# Mutating a nanobody against a DUF4351 protein

The target is a DUF4351 domain-containing protein from Eisenbergiella.

Target sequence: MSIFEYNEEEEMRKLREGEREIWEKRGKAKGKAEDLLLILEFRWTVPGWLKERIFQEADALQLESWMKAAMSAGTMKDFLEKTGLSET

Starting nanobody, numbered sequentially along the chain: DVQLVESGGGLVQAGGSLGLSCAASGTSSRNPMPGWYRQAPGKQREMVATSFTASLIVYADSAKGRFTISRDNAKNTVYLQMNSLKPEDTAVYYCNYIIKPQDGPAEDYWGQGTQVTVSS

Backbone model:
Amino acid sequence: MSIFEYNEEEEMRKLREGEREIWEKRGKAKGKAEDLLLILEFRWTVPGWLKERIFQEADALQLESWMKAAMSAGTMKDFLEKTGLSET
Amino acid sequence: DVQLVESGGGLVQAGGSLGLSCAASGTSSRNPMPGWYRQAPGKQREMVATSFTASLIVYADSAKGRFTISRDNAKNTVYLQMNSLKPEDTAVYYCNYIIKPQDGPAEDYWGQGTQVTVSS
Repeated sequence: MSIFEYNEEEEMRKLREGEREIWEKRGKAKGKAEDLLLILEFRWTVPGWLKERIFQEADALQLESWMKAAMSAGTMKDFLEKTGLSET
Repeated sequence: DVQLVESGGGLVQAGGSLGLSCAASGTSSRNPMPGWYRQAPGKQREMVATSFTASLIVYADSAKGRFTISRDNAKNTVYLQMNSLKPEDTAVYYCNYIIKPQDGPAEDYWGQGTQVTVSS
């Protein structure tokens, strides 16, 4: 039978894998954003602009880097300096 | 008032394992944030592992996959299991508790440190 039918199945499989990867990335970033906010609010008052920026970040590796900075920082100012975050 | 006592340090060969513990006293905090830091000669103190809850744990890249932080809230004790040790893990290891009092900002408390030496 059909090389065309085989190729169509392969293309659908690739699309489903790509969609799953996007959803996994979004879930990881949302979870890490929630974790980061929890850590920051334990120690400091978190301004609204920073909350918004954290939840807009889609890169879970970036959020993990910010969590490491939050653990290393002594103050909110120090955290902002270590991460380069600022209200625009 | 808050006292932290580390134990478990020592000399170990590369590839070996050590378990550190840190018992805290003088606190009634229900939600402390314990962690482990280390300082090698001539270097800045660096975070190794920090536990906000049993499931929210942050590891330094150098520790990830080799070290495991855990806690026993009933004993007010935090642990660091260190496996696959390397000479570059040689440092004084400090436990840290970040404690938020009922009315006030969170404060850091530090132990005296315990020496870990990894020989090749």

All structures and effects here are computed predictions, and none has been confirmed by experiment.

## Candidate 1: p.Tyr59Val

With p.Tyr59Val in the binder's CDR2, predicted binding is essentially unchanged from the starting design. The tyrosine only grazes target Lys68, as does the valine, although the binder shifts its pose. The ring appears to contribute little from this peripheral position. The starting design remains the running best.

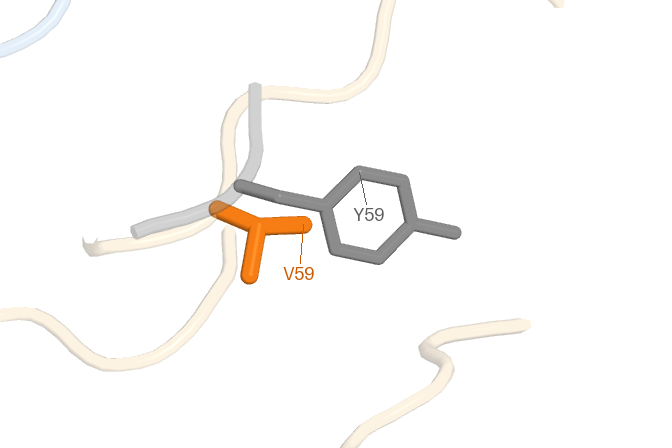
The site of p.Tyr59Val, with the old side chain gray and the new one orange; target residues, blue in the close-ups, are too distant to be drawn here. Throughout, dashed lines are the polar contacts of just the one model drawn; the discussion ignores those that don't recur across predictions.

## Candidate 2: p.Lys100Leu

The CDR3 mutation p.Lys100Leu is predicted to diminish binding. The lysine rests against target Phe42, a contact that might seem to suit a hydrophobic residue, yet the leucine variant has no reliable placement on the target. The lysine's reach or charge may matter, and it stays.

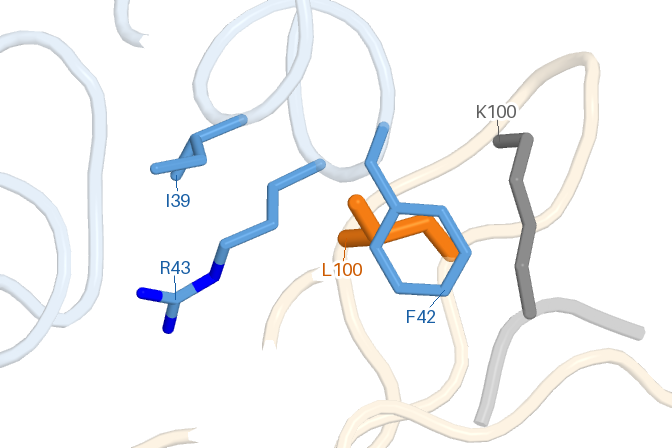
p.Lys100Leu laid onto the earlier pose, beside target Ile39, Phe42 and Arg43.

## Candidate 3: p.Thr50Tyr

Predicted binding holds roughly steady with p.Thr50Tyr. Threonine and tyrosine both lie against target Met71 from this CDR2 position. There seems to be room for a ring, but the added bulk brings no evident benefit, and the running best keeps its threonine.

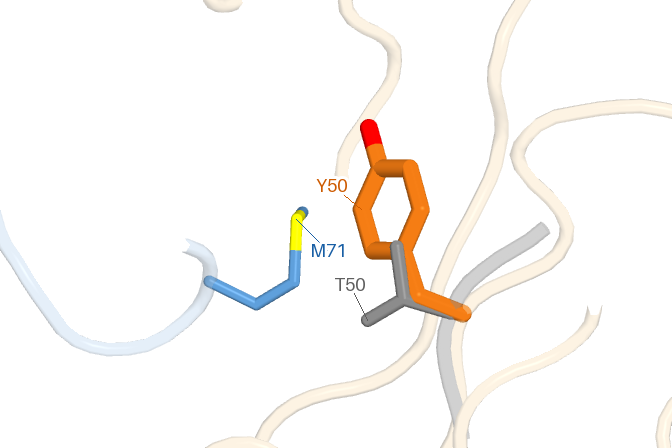
p.Thr50Tyr next to target Met71.

## Candidate 4: p.Lys100Met

For p.Lys100Met, predicted binding is reduced. Methionine is unbranched and flexible, a fair imitation of the lysine stem that touches target Phe42, but the complex can no longer be modelled with confidence. This points to a role for the charged tip. The mutation is dropped.

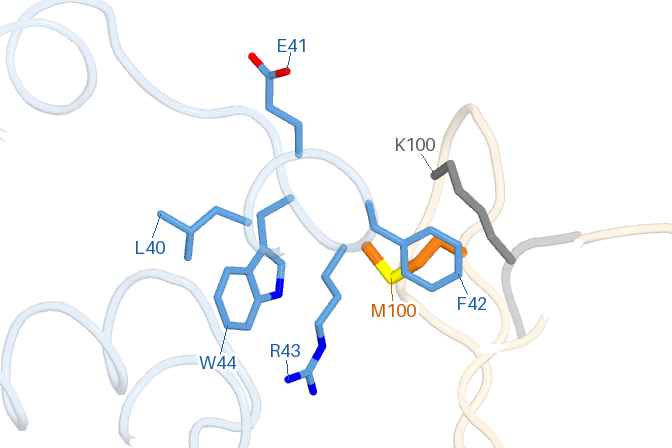
p.Lys100Met superimposed on the earlier pose, with target Leu40, Glu41, Phe42, Arg43 and Trp44.

## Candidate 5: p.Lys100Arg

The mutation p.Lys100Arg leaves predicted binding about the same. Arginine maintains the packing against target Phe42 and adds a hydrogen bond to that residue's backbone. A long chain with a positive, hydrogen-donating end seems to be what the site accepts. The added bond yields no clear gain, so lysine stays.

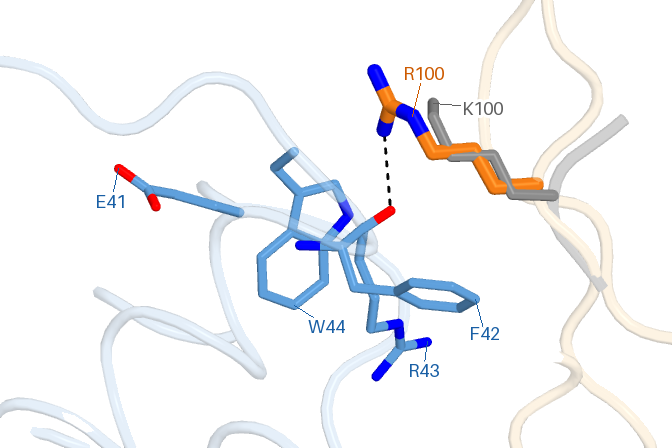
p.Lys100Arg near target Glu41, Phe42, Arg43 and Trp44.

## Candidate 6: p.Phe52Ser/p.Val58Ala

Together, p.Phe52Ser/p.Val58Ala are predicted to diminish binding. In the running best, these CDR2 residues meet the target's helical surface, Phe52 at target Ile39 and Val58 at target Lys68. With both shortened, the binding mode becomes uncertain. Lost nonpolar surface is a plausible cause, though neither mutation can be singled out, and neither is kept.

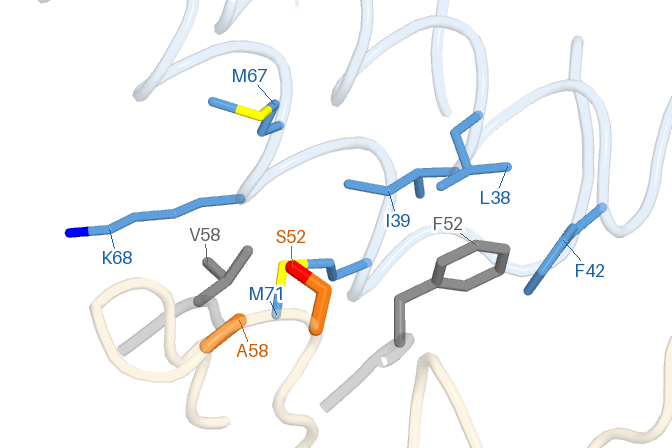
p.Phe52Ser/p.Val58Ala with target Leu38, Ile39, Phe42, Met67, Lys68 and Met71.

## Candidate 7: p.Lys100Val

Predicted binding is reduced by p.Lys100Val. The CDR3 lysine's contact with target Phe42 gives way to a prediction with no dependable pose. Valine is short and uncharged, lacking both features that lysine and arginine share. The running best stands.

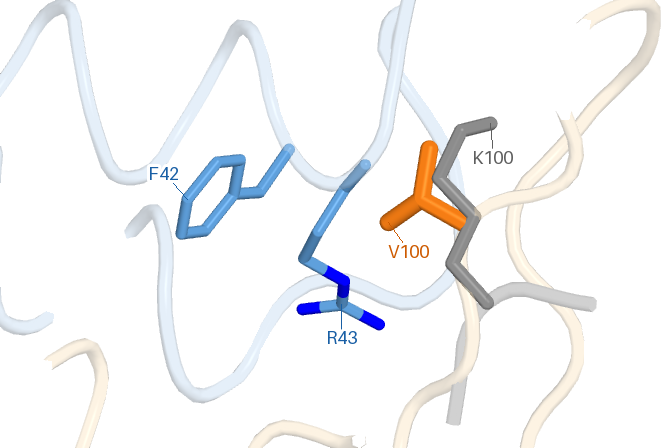
p.Lys100Val alongside target Phe42 and Arg43.

## Candidate 8: p.Lys100Leu/p.Asp108Gln

The CDR3 pair p.Lys100Leu/p.Asp108Gln lowers predicted binding. It removes the lysine beside target Phe42 and the acid that forms a salt bridge with target Arg43, and no trustworthy pose emerges. Leucine is already unfavorable alone, so the value of the salt bridge cannot be read from this result. Both mutations are set aside.

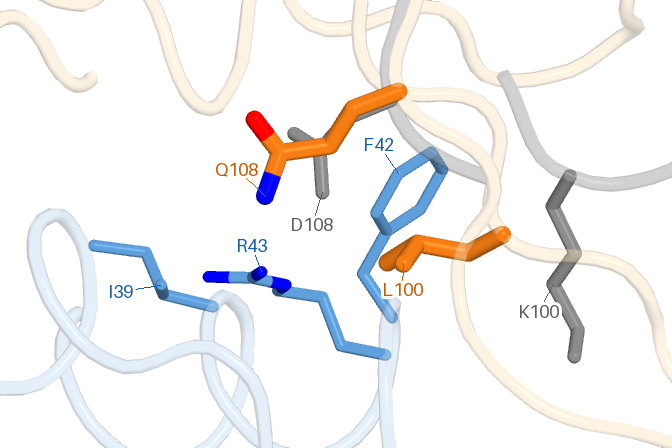
p.Lys100Leu/p.Asp108Gln laid onto the earlier pose, near target Ile39, Phe42 and Arg43.

## Candidate 9: p.Lys100Asp

With p.Lys100Asp, predicted binding is again reduced, and the binder's placement is uncertain. Aspartate offers little carbon to lay against target Phe42 and cannot donate a hydrogen bond to a backbone carbonyl. Polarity alone seems insufficient, so lysine is retained.

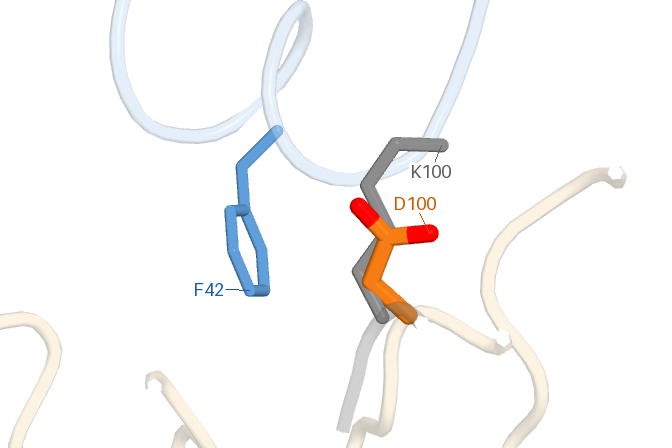
p.Lys100Asp beside target Phe42.

## Candidate 10: p.Pro32Tyr

The CDR1 mutation p.Pro32Tyr is predicted to boost binding. Proline has no consistent contact with the target, and tyrosine only brushes target Phe42. The new contacts of note arise elsewhere: binder Asn31 settles against that phenylalanine, and binder Lys100 forms a hydrogen bond to its backbone. The benefit is therefore probably indirect, perhaps because removing proline's backbone constraint lets the loop adjust. This candidate becomes the running best.

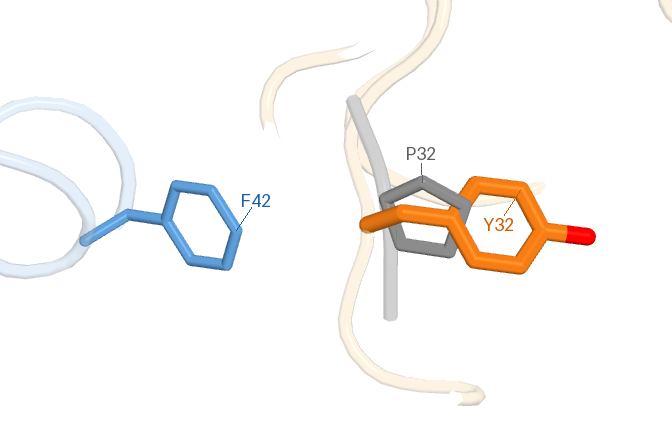
p.Pro32Tyr near target Phe42.

## Candidate 11: p.Phe52Val

Predicted binding is improved by p.Phe52Val. In the running best, this CDR2 ring touches target Leu38, Ile39 and Phe42, whereas valine retains only Ile39. The contacts alone do not explain the gain, though a compact hydrophobic residue may fit more easily against the helix. Val52 joins Tyr32 in the new running best.

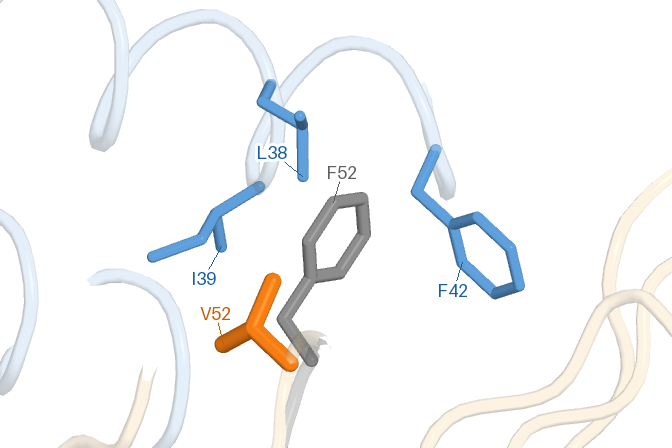
p.Phe52Val facing target Leu38, Ile39 and Phe42.

## Candidate 12: p.Leu56Glu

The CDR2 mutation p.Leu56Glu is predicted to diminish binding sharply. Leucine lies against target Asp35, and with glutamate in its place no convincing pose is found. Repulsion between the acids could contribute, as could the loss of leucine's nonpolar surface. The mutation is discarded.

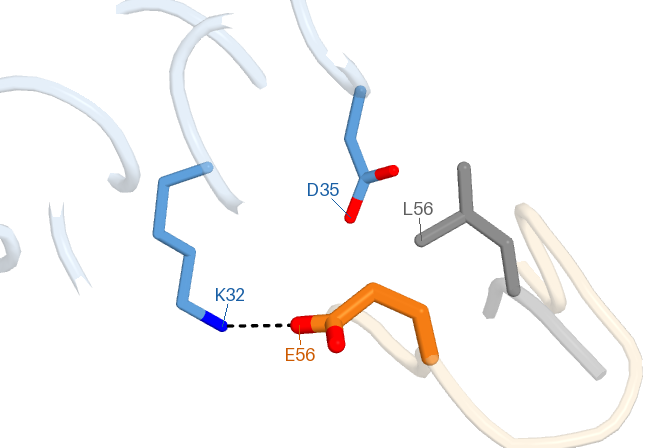
p.Leu56Glu with target Lys32 and Asp35.

## Candidate 13: p.Asn31Ile

Predicted binding is greatly reduced with p.Asn31Ile. The CDR1 asparagine sits against target Phe42, but isoleucine barely reaches target Glu8 in a shifted pose, and binder Val58 loses its contact with target Lys68. Asparagine may support a loop shape that a residue branched close to the backbone cannot adopt. Asn31 stays.

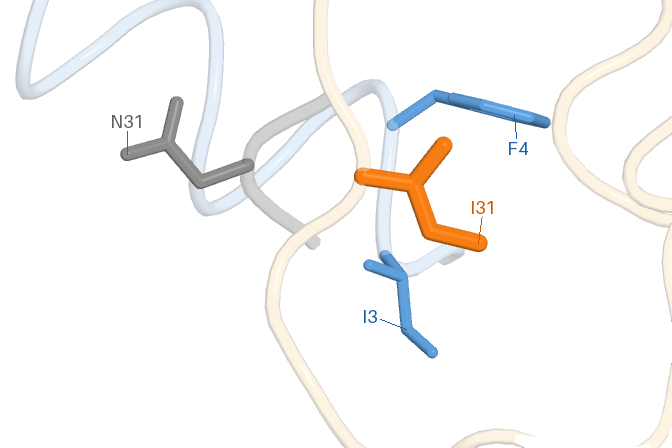
p.Asn31Ile with the old binder laid onto the new pose, near target Ile3 and Phe4.

## Candidate 14: p.Thr50Pro/p.Leu56Val

Combining p.Thr50Pro/p.Leu56Val reduces predicted binding. Both CDR2 positions keep their partners, target Met71 and Asp35 respectively, while the binder's framework Met47 moves from target Met71 to Lys68. These contacts offer no clear explanation. Proline may strain the binder's backbone, or valine may cover the target less well, and the pair is not kept.

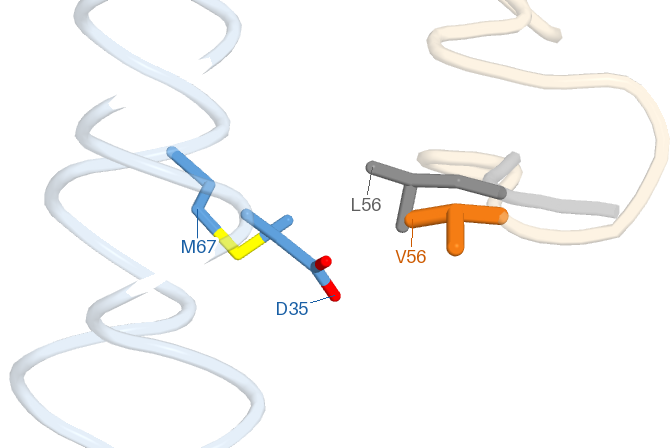
The p.Leu56Val mutation of this pair, with target Asp35 and Met67.

## Candidate 15: p.Thr50Ile/p.Val52Thr

A large drop in predicted binding follows p.Thr50Ile/p.Val52Thr. The new CDR2 residues still touch target Met71 and Ile39 respectively. Binder Thr53 gains a contact with target Phe42, but binder Val58 leaves target Lys68. Placing a hydroxyl against the nonpolar Ile39 may be costly, although the isoleucine at position 50 could equally be responsible. Neither mutation is carried forward.

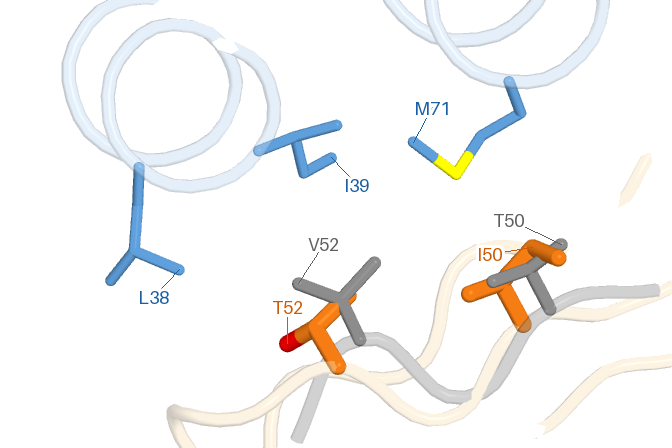
p.Thr50Ile/p.Val52Thr with target Leu38, Ile39 and Met71.

## Candidate 16: p.Met33Arg/p.Lys100Thr

The pair p.Met33Arg/p.Lys100Thr is predicted to diminish binding severely. Met33 in CDR1 and Lys100 in CDR3 both lean on target Phe42, and the variant cannot be positioned reliably. One mutation brings charge to a hydrophobic contact, and the other removes the long basic chain. Either could account for the loss, and the running best stands.

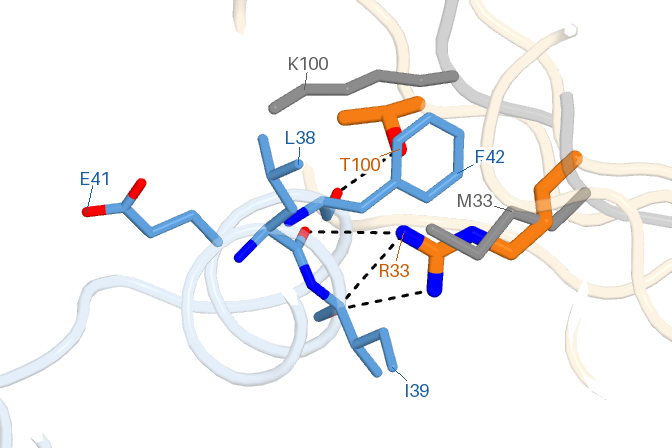
p.Met33Arg/p.Lys100Thr around target Leu38, Ile39, Glu41 and Phe42.

## Candidate 17: p.Leu56Lys

With p.Leu56Lys, predicted binding is greatly reduced, even though the lysine turns leucine's packing against target Asp35 into a salt bridge. Binder Val52 also gains target Leu38, but binder Val58 moves from target Lys68 to Asp35. In the framework, Tyr37 trades its hydrogen bond to the target Met71 backbone for simple packing, and Asp61 loses its salt bridge with target Lys68.

The new ion pair seems to come at the expense of the wider interface. Since both charges fare badly here, position 56 probably needs nonpolar character, and leucine stays.

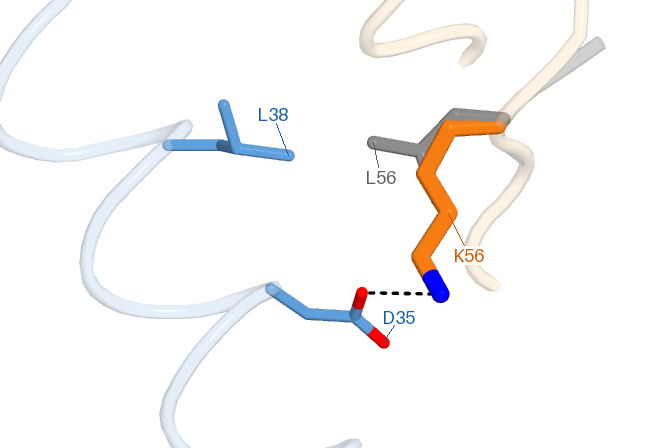
p.Leu56Lys with the old binder laid onto the new pose, beside target Asp35 and Leu38.

## Candidate 18: p.Ile98Gln

The CDR3 mutation p.Ile98Gln weakens predicted binding. Isoleucine lies against both target Phe42 and Arg43. Glutamine stays against the arginine and forms a hydrogen bond with it, but gives up the phenylalanine, while binder Val58 again parts from target Lys68. The polar bond apparently does not repay the lost packing, so Ile98 is retained.

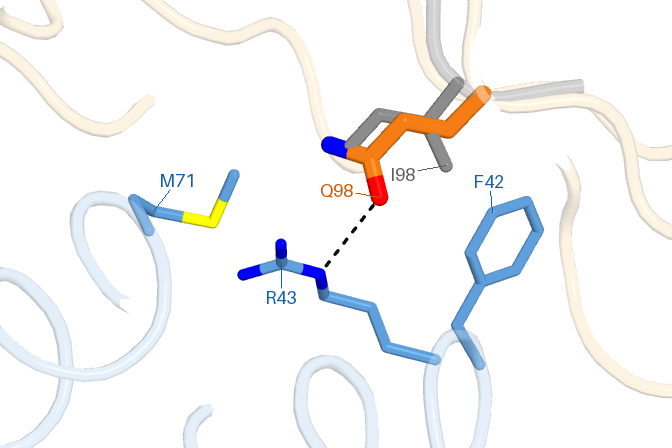
p.Ile98Gln with target Phe42, Arg43 and Met71.

## Candidate 19: p.Met33Ile/p.Val58Ile

Predicted binding is improved with p.Met33Ile/p.Val58Ile. In CDR1, Ile33 preserves the contact with target Phe42. In CDR2, the longer Ile58 keeps target Lys68 and also reaches target Met67. Binder Met47 moves from target Met71 to Lys68, as it does in the unfavorable candidate 14. Fuller hydrophobic packing is a reasonable explanation, but the credit cannot be divided between the mutations. Both enter the running best.

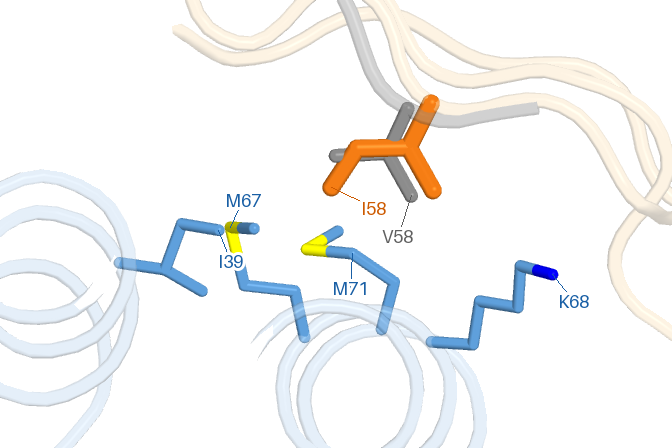
The p.Val58Ile mutation of this pair, with target Ile39, Met67, Lys68 and Met71.

## The resulting design

The best design overall carries p.Pro32Tyr/p.Met33Ile/p.Phe52Val/p.Val58Ile. Its predicted binding is greatly improved over the starting nanobody, and its interface is modelled with confidence.

Final sequence: DVQLVESGGGLVQAGGSLGLSCAASGTSSRNYIPGWYRQAPGKQREMVATSVTASLIIYADSAKGRFTISRDNAKNTVYLQMNSLKPEDTAVYYCNYIIKPQDGPAEDYWGQGTQVTVSS

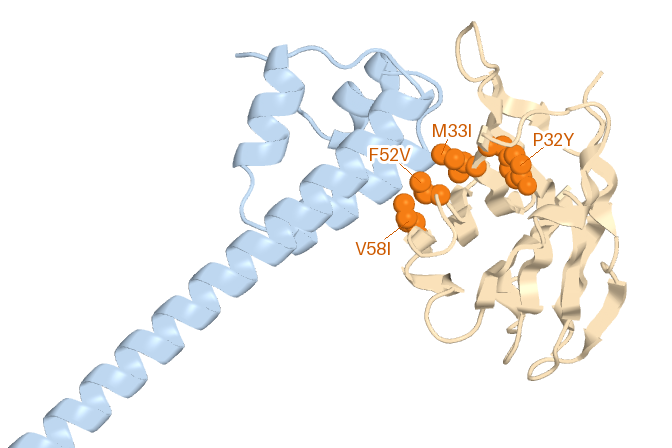
The whole final complex, with the target pale blue, the binder pale orange and the side chains that differ from the start as orange spheres.

## What this target asks of a binder

The predictions favor close, largely nonpolar coverage of a helical surface. Target Phe42 is the focus, surrounded by binder Asn31, Ile33, Ile98, Lys100 and Ala106. Here they favor asparagine at position 31, a hydrophobic residue at 98 and a long basic side chain at 100, whose lysine finally bonds to the backbone of target Glu41. Tyrosine is preferred to proline at binder position 32, apparently for its effect on other contacts.

In CDR2, the preferred set is a compact valine at 52 against target Ile39, leucine at 56 against target Asp35, and isoleucine at 58 against target Met67 and Lys68. Several unfavorable candidates lose the contact between position 58 and target Lys68, which suggests it is worth preserving. Binder position 50 accepts threonine or tyrosine beside target Met71.

Polar links complete the modelled interface: binder Tyr37 to the target Met71 backbone, binder Asp61 to target Lys68, and binder Asp108 to target Arg43. None is tested in isolation. Binder Lys64 ends up near the like charge of target Lys68, with unknown effect.

The predictions disfavor either charge at binder position 56, a hydrophobic or acidic replacement at 100, isoleucine at 31 and glutamine at 98. Above all, they argue against gaining a salt bridge or hydrogen bond at the cost of the packing around target Phe42 and Lys68.